Fitting a nanobody to a bacterial sorting domain

How does a binder cover an oily patch while accommodating the charges beside it? This site, on a bacterial secretion system C-terminal sorting domain-containing protein, mixes hydrophobic strand and loop residues with lysines, glutamines and acids. Every structure and outcome here comes from computation, not measurement.

Target: MIVNVAGDHELPAQFTLGQNYPNPFNPSTAIEYSVPQRTSVEIKVFDVLGREVATLLNEEKSAGVFTVRWDASGMASGVYFYQLQAGSFVDVKKLILLK

Starting nanobody: QVQLVESGGGLVQTGDSLRLSCAASGRRLNVFYEGWFRQAPGKERELVAAIFYEDGETYYADFAKGRFTISRDNAKNMLYLRMSSLKPEDTAVYYCAALALGRRNGKYEFAAYWGQGTQVTVSS

Folding the sequences together gives this model.
């Protein structure tokens, strides 16, 4: 009999980009994402004009579920976007900084 | 390429209402938001209001809350900004804008599209 005592660790079937939490946030927020197979993953933040303001992740990741944090203490309140790009996968979500 | 054309600006008095219109033409793929910006002389362009395509939510700058309303007519491909209780501080060139995600050289990049602007002047 096999019992998962310390929690379940299943490999993801697909790429996902989670909504940041908390949102709105001040000044830090967390972004959960999943990777189904070893892939180079890039997560960047952009302002409302589409200008890059941060790179949160730019590295090869194995399959799994991960979290990256953004500390936006140097940024103005407002709306930003974060984008995950990995191979042919892309997803974008918005986040709201309220200082 | 996307073309945005604003109309509806003009000279009005404090307390008046005004509706700005933005006509969009051309092929538009992967638009994240449409919105309005404004720029007063000597100041940087600032976001007034936006409608986000993914979830349909709206955003308003603090100065616009309770006075301005953004809306979209999808059938006509028109974006509107209704401004009420106008103040001299609202005097600016108002721009319609869209932010889209395009694919270039195997990567996704944002592209911003702007109208030419419409002047709003609010007198005392």

Numbering runs sequentially along each chain, not by an antibody scheme. Each step tests a nanobody mutation against the parent, the best design so far.

Problem: What does A to I at position 112, in CDR3, do?

Solution: The mutant outperforms the parent in silico and replaces it. Alanine only grazes the target's loop residue L49, whereas isoleucine packs against it, probably burying more hydrophobic surface.

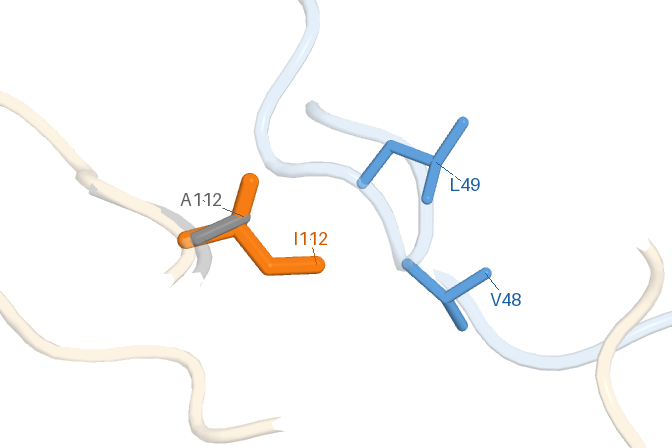
A to I at position 112 near V48 and L49, with the old side chain gray, the new one orange and target residues blue. Here and below, any dashes link polar atoms that lie close in one sampled model; a bond that most other predictions lack is treated as absent in the text.

Problem: How does Y to F at position 33, in CDR1, fare?

Solution: It ranks lower and is dropped. Tyrosine hydrogen-bonds to the backbone of target V48 and packs against V48 and F81. Phenylalanine keeps only F81, suggesting that the hydroxyl anchors the ring to the loop. Binder F110 also loses target G50.

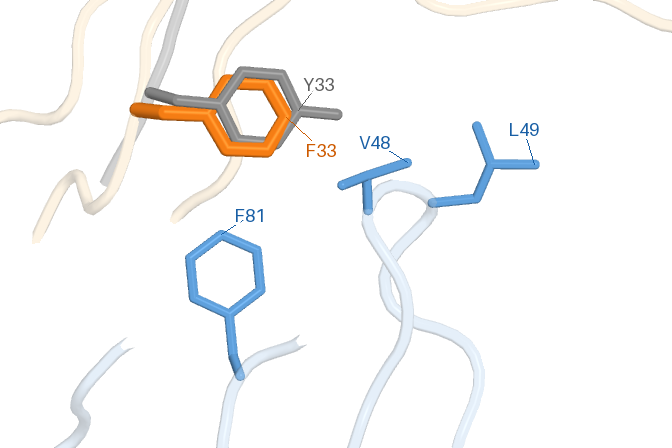
Y to F at position 33, with target V48, L49 and F81.

Problem: What about Y to I at position 33?

Solution: Predicted affinity decreases sharply, so tyrosine stays. Isoleucine touches target F81 but neither packs against V48 nor bonds to it, and binder Y108 stops packing on target Q85. Losing the ring's reach probably compounds losing the hydroxyl.

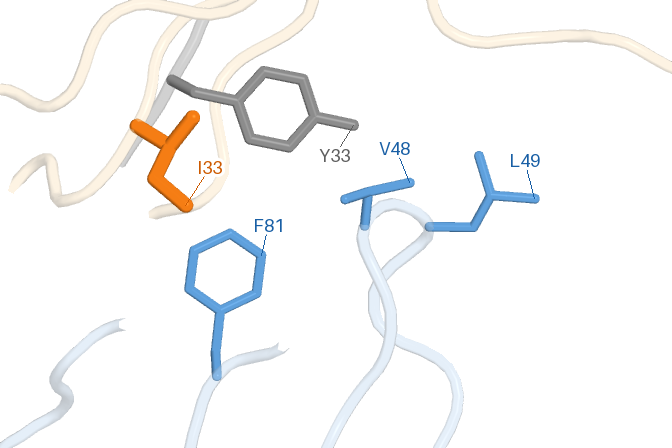
Y to I at position 33, with target V48, L49 and F81.

Problem: What follows from L to Y at position 101, in CDR3?

Solution: The mutation is predicted to be tolerated, without benefit, and is not kept. Leucine only brushes target Q83, V90 and V92; tyrosine hydrogen-bonds to Q83 and packs against both valines. Binder Y108 loses its packing on target Q85, perhaps cancelling the gain.

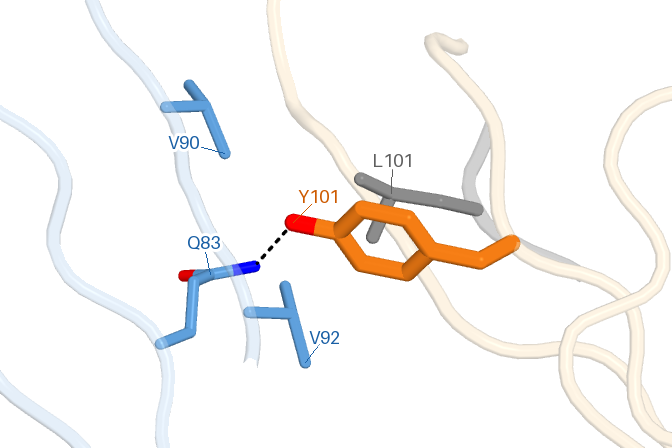
L to Y at position 101, with target Q83, V90 and V92.

Problem: How does F to I at position 110, in CDR3, compare?

Solution: It ranks higher and becomes the parent. Isoleucine retains target F46 and V92 while trading G50 for Q83. Elsewhere, binder E54 gains a hydrogen bond to the target's K94 backbone, and binder Y59 leaves target V79. A nonaromatic side chain may sit more comfortably here.

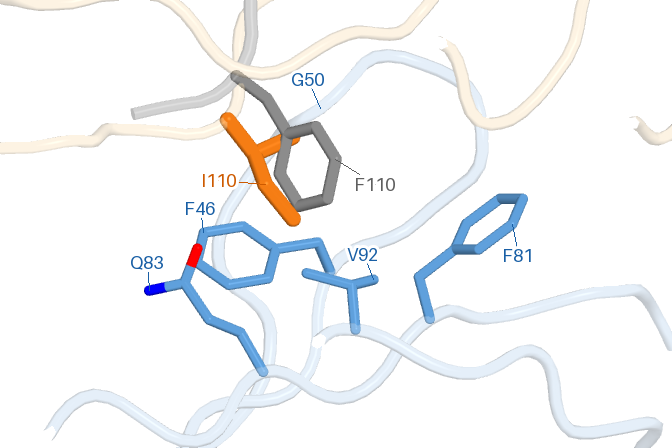
F to I at position 110, with target F46, G50, Q83 and V92.

Problem: What happens with I to E at position 110?

Solution: It underperforms badly in silico, and isoleucine remains. Glutamate forms a salt bridge with target K44 and keeps F46, but gives up Q83 and V92. Placing a charge against hydrophobic surface likely costs more than the bridge and added packing elsewhere repay.

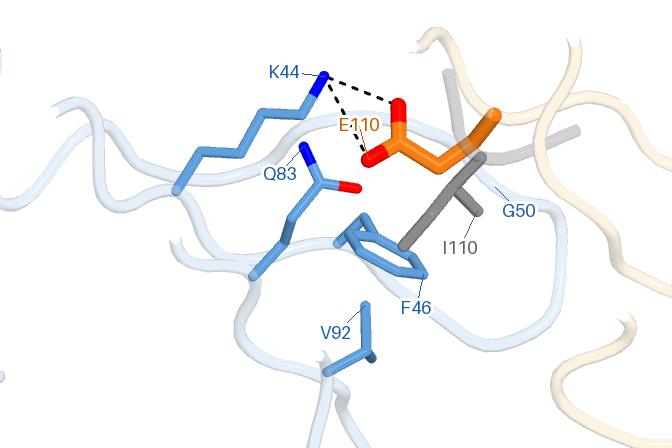
I to E at position 110, with target K44, F46, Q83 and V92.

Problem: What is the effect of Y to L at position 33?

Solution: It is predicted to be severely damaging and is discarded. Like isoleucine, leucine keeps target F81 but loses the packing and hydrogen bond at V48. Binder L101 gains target V92, yet hydrophobicity alone apparently cannot replace tyrosine.

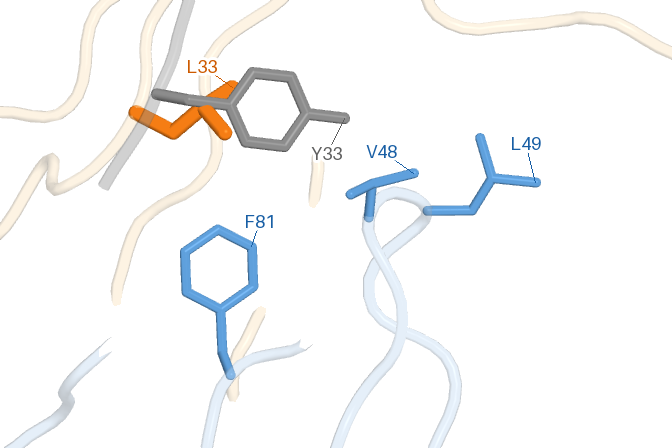
Y to L at position 33, with target V48, L49 and F81.

Problem: Where does L to N at position 101 rank?

Solution: It ranks lower, leaving the parent unchanged. In this parent, leucine packs against target V90, while asparagine merely skims Q83, V90 and V92. A small polar amide seems ill suited to the valines, even though binder K107 gains packing on target Q85.

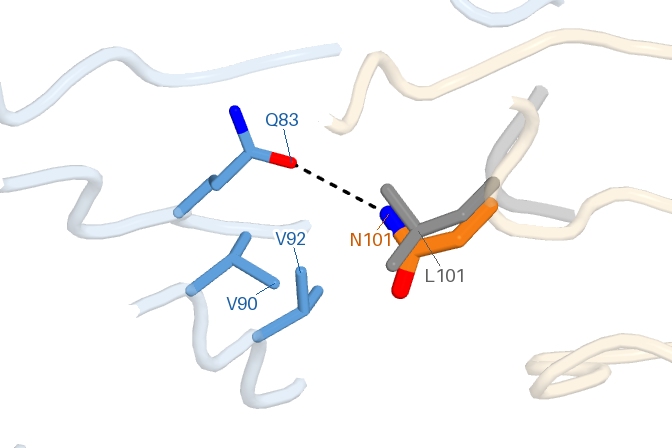
L to N at position 101, with target Q83, V90 and V92.

Problem: What comes of Y to W at position 108, in CDR3?

Solution: Predicted affinity is about the same, so tyrosine stays. Tryptophan preserves the packing on target V90 and adds packing and a backbone hydrogen bond at Q85. These contacts do not explain the lack of gain.

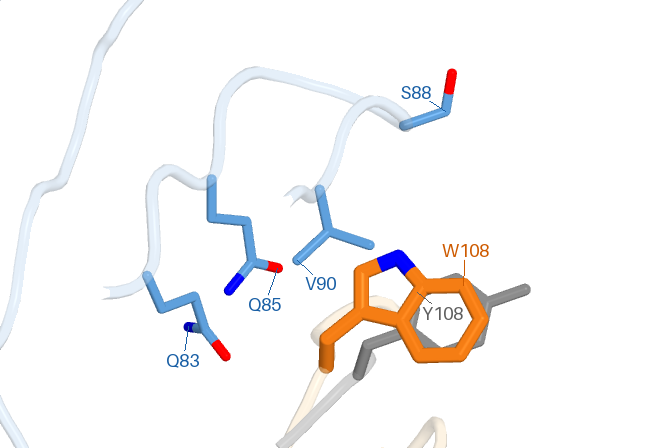
Y to W at position 108, with target Q85 and V90.

Problem: How does I to M at position 110 perform?

Solution: It ranks level with the parent and is not adopted. Methionine holds target F46 and V92 and swaps Q83 for G50, while binder K107 gains target Q85. Phenylalanine touched the same residues as methionine, so side-chain shape may matter more than which neighbours are reached.

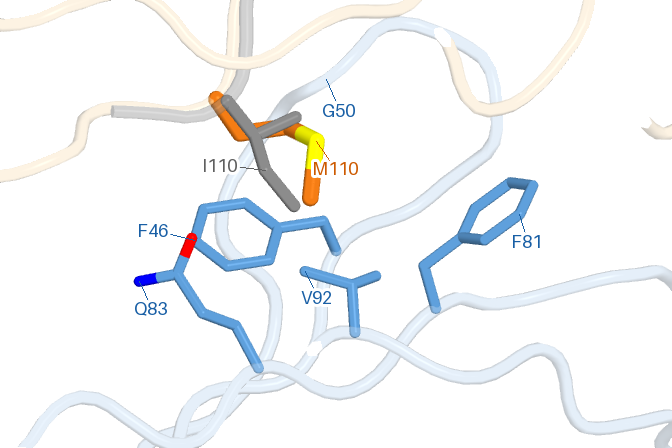
I to M at position 110, with target F46, G50, Q83 and V92.

Problem: What does L to V at position 101 bring?

Solution: Predicted affinity decreases, and leucine is retained. Leucine's packing on target V90 gives way to glancing contact with Q83, V90 and V92, despite a new salt bridge from binder E54 to target K93. Valine is hydrophobic but probably too short.

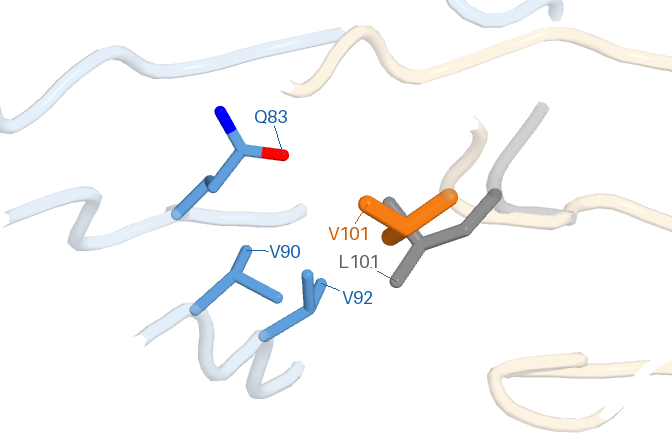
L to V at position 101, with target Q83, V90 and V92.

Problem: How does L to T at position 99, in CDR3, turn out?

Solution: The mutant ranks far lower and is set aside. Leucine packs against target F81, whereas the smaller, more polar threonine makes no lasting contact. Binder Y33 loses its packing on target V48, and binder E54 its bond to target K94. New framework contacts with target V48 and R51 apparently cannot compensate.

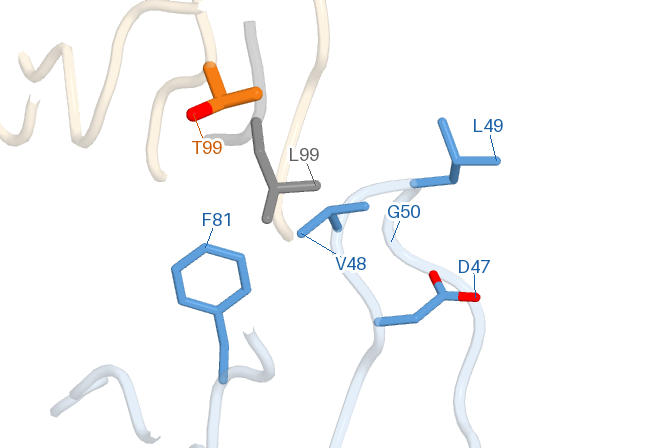
L to T at position 99, with target V48 and F81.

Problem: What results from D to I at position 55, in CDR2?

Solution: It underperforms in silico, so aspartate stays. The salt bridge with target K94 disappears, isoleucine finds no stable partner, and binder E54 loses its bond to the K94 backbone. This spot appears to favor negative charge.

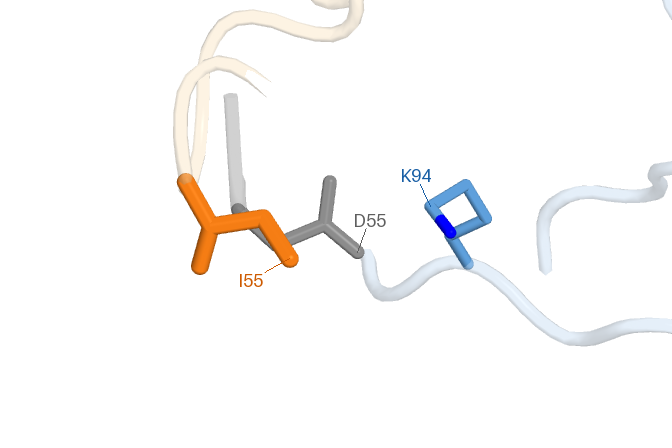
D to I at position 55, with target K94.

Problem: What about F to L at position 32, in CDR1?

Solution: The mutation is predicted to be advantageous and is carried forward. Both side chains pack against target F81 and V92, and binder I110 loses V92, so the contacts leave the gain unexplained.

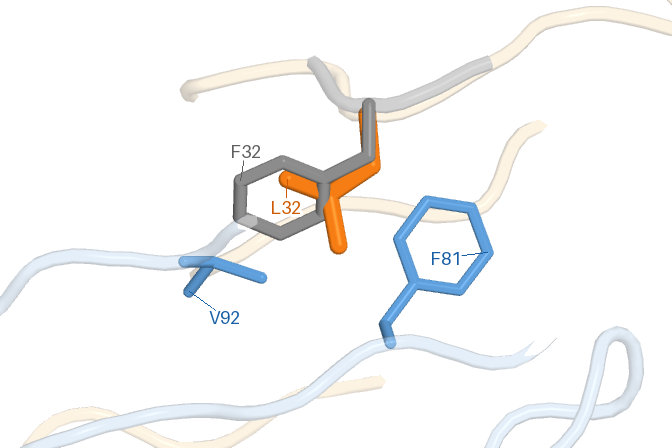
F to L at position 32, with target F81 and V92.

Problem: On this parent, how does Y to W at position 108 fare?

Solution: It ranks about the same, and tyrosine again remains. Tryptophan keeps the backbone bond to target Q85 and the packing on V90, adding packing on Q85 and a hydrogen bond to the S88 backbone. Binder K107 now lies near target K44, and their repulsion may offset these additions.

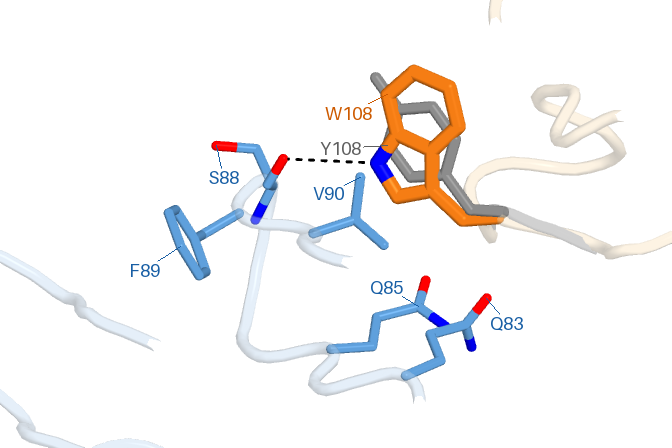
Y to W at position 108, with target Q85, S88 and V90.

Problem: What does F to D at position 52, in CDR2, do?

Solution: Predicted affinity decreases steeply, and the parent stands. Phenylalanine packs against target V79, F81 and K94; aspartate offers only a salt bridge to K94. Binder E54 also loses its bond to that lysine's backbone. Charge seems a poor substitute for hydrophobic cover here.

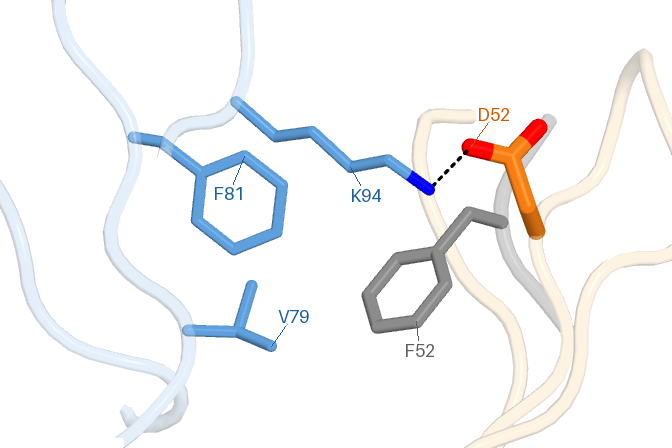
F to D at position 52, with target V79, F81 and K94.

The best design combines A to I at position 112, F to I at position 110 and F to L at position 32. It ranks far higher than the start, with a confidently predicted interface.

Final nanobody: QVQLVESGGGLVQTGDSLRLSCAASGRRLNVLYEGWFRQAPGKERELVAAIFYEDGETYYADFAKGRFTISRDNAKNMLYLRMSSLKPEDTAVYYCAALALGRRNGKYEIAIYWGQGTQVTVSS

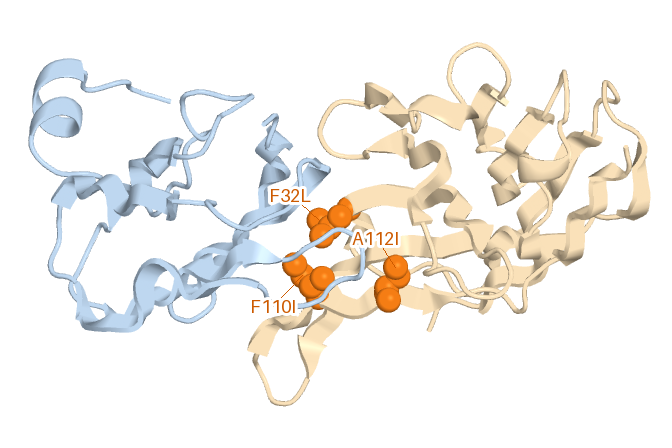
The final complex, with the target pale blue, the binder pale orange and side chains that differ from the start as orange spheres.

The predictions favor hydrophobic cover around target F81, supplied by binder L32, Y33, F52 and L99. Position 33 calls for tyrosine, which also bonds to the target's V48 backbone. They favor isoleucine at 112 against target L49, isoleucine or methionine at 110 against target F46, and a side chain as large as leucine or tyrosine at 101 against target V90. Either tyrosine or tryptophan serves at 108.

Negative charge suits position 55, facing target K94. Binder E54 and E57 also pair with target K93 and K94, and framework F37, L47 and W114 cover the target's V48–L49 loop, though these positions are untested. The predictions argue against small polar residues at 99 and 101, valine at 101, removing the hydroxyl at 33 or the acid at 55, and trading hydrophobic packing for a salt bridge at 52 or 110.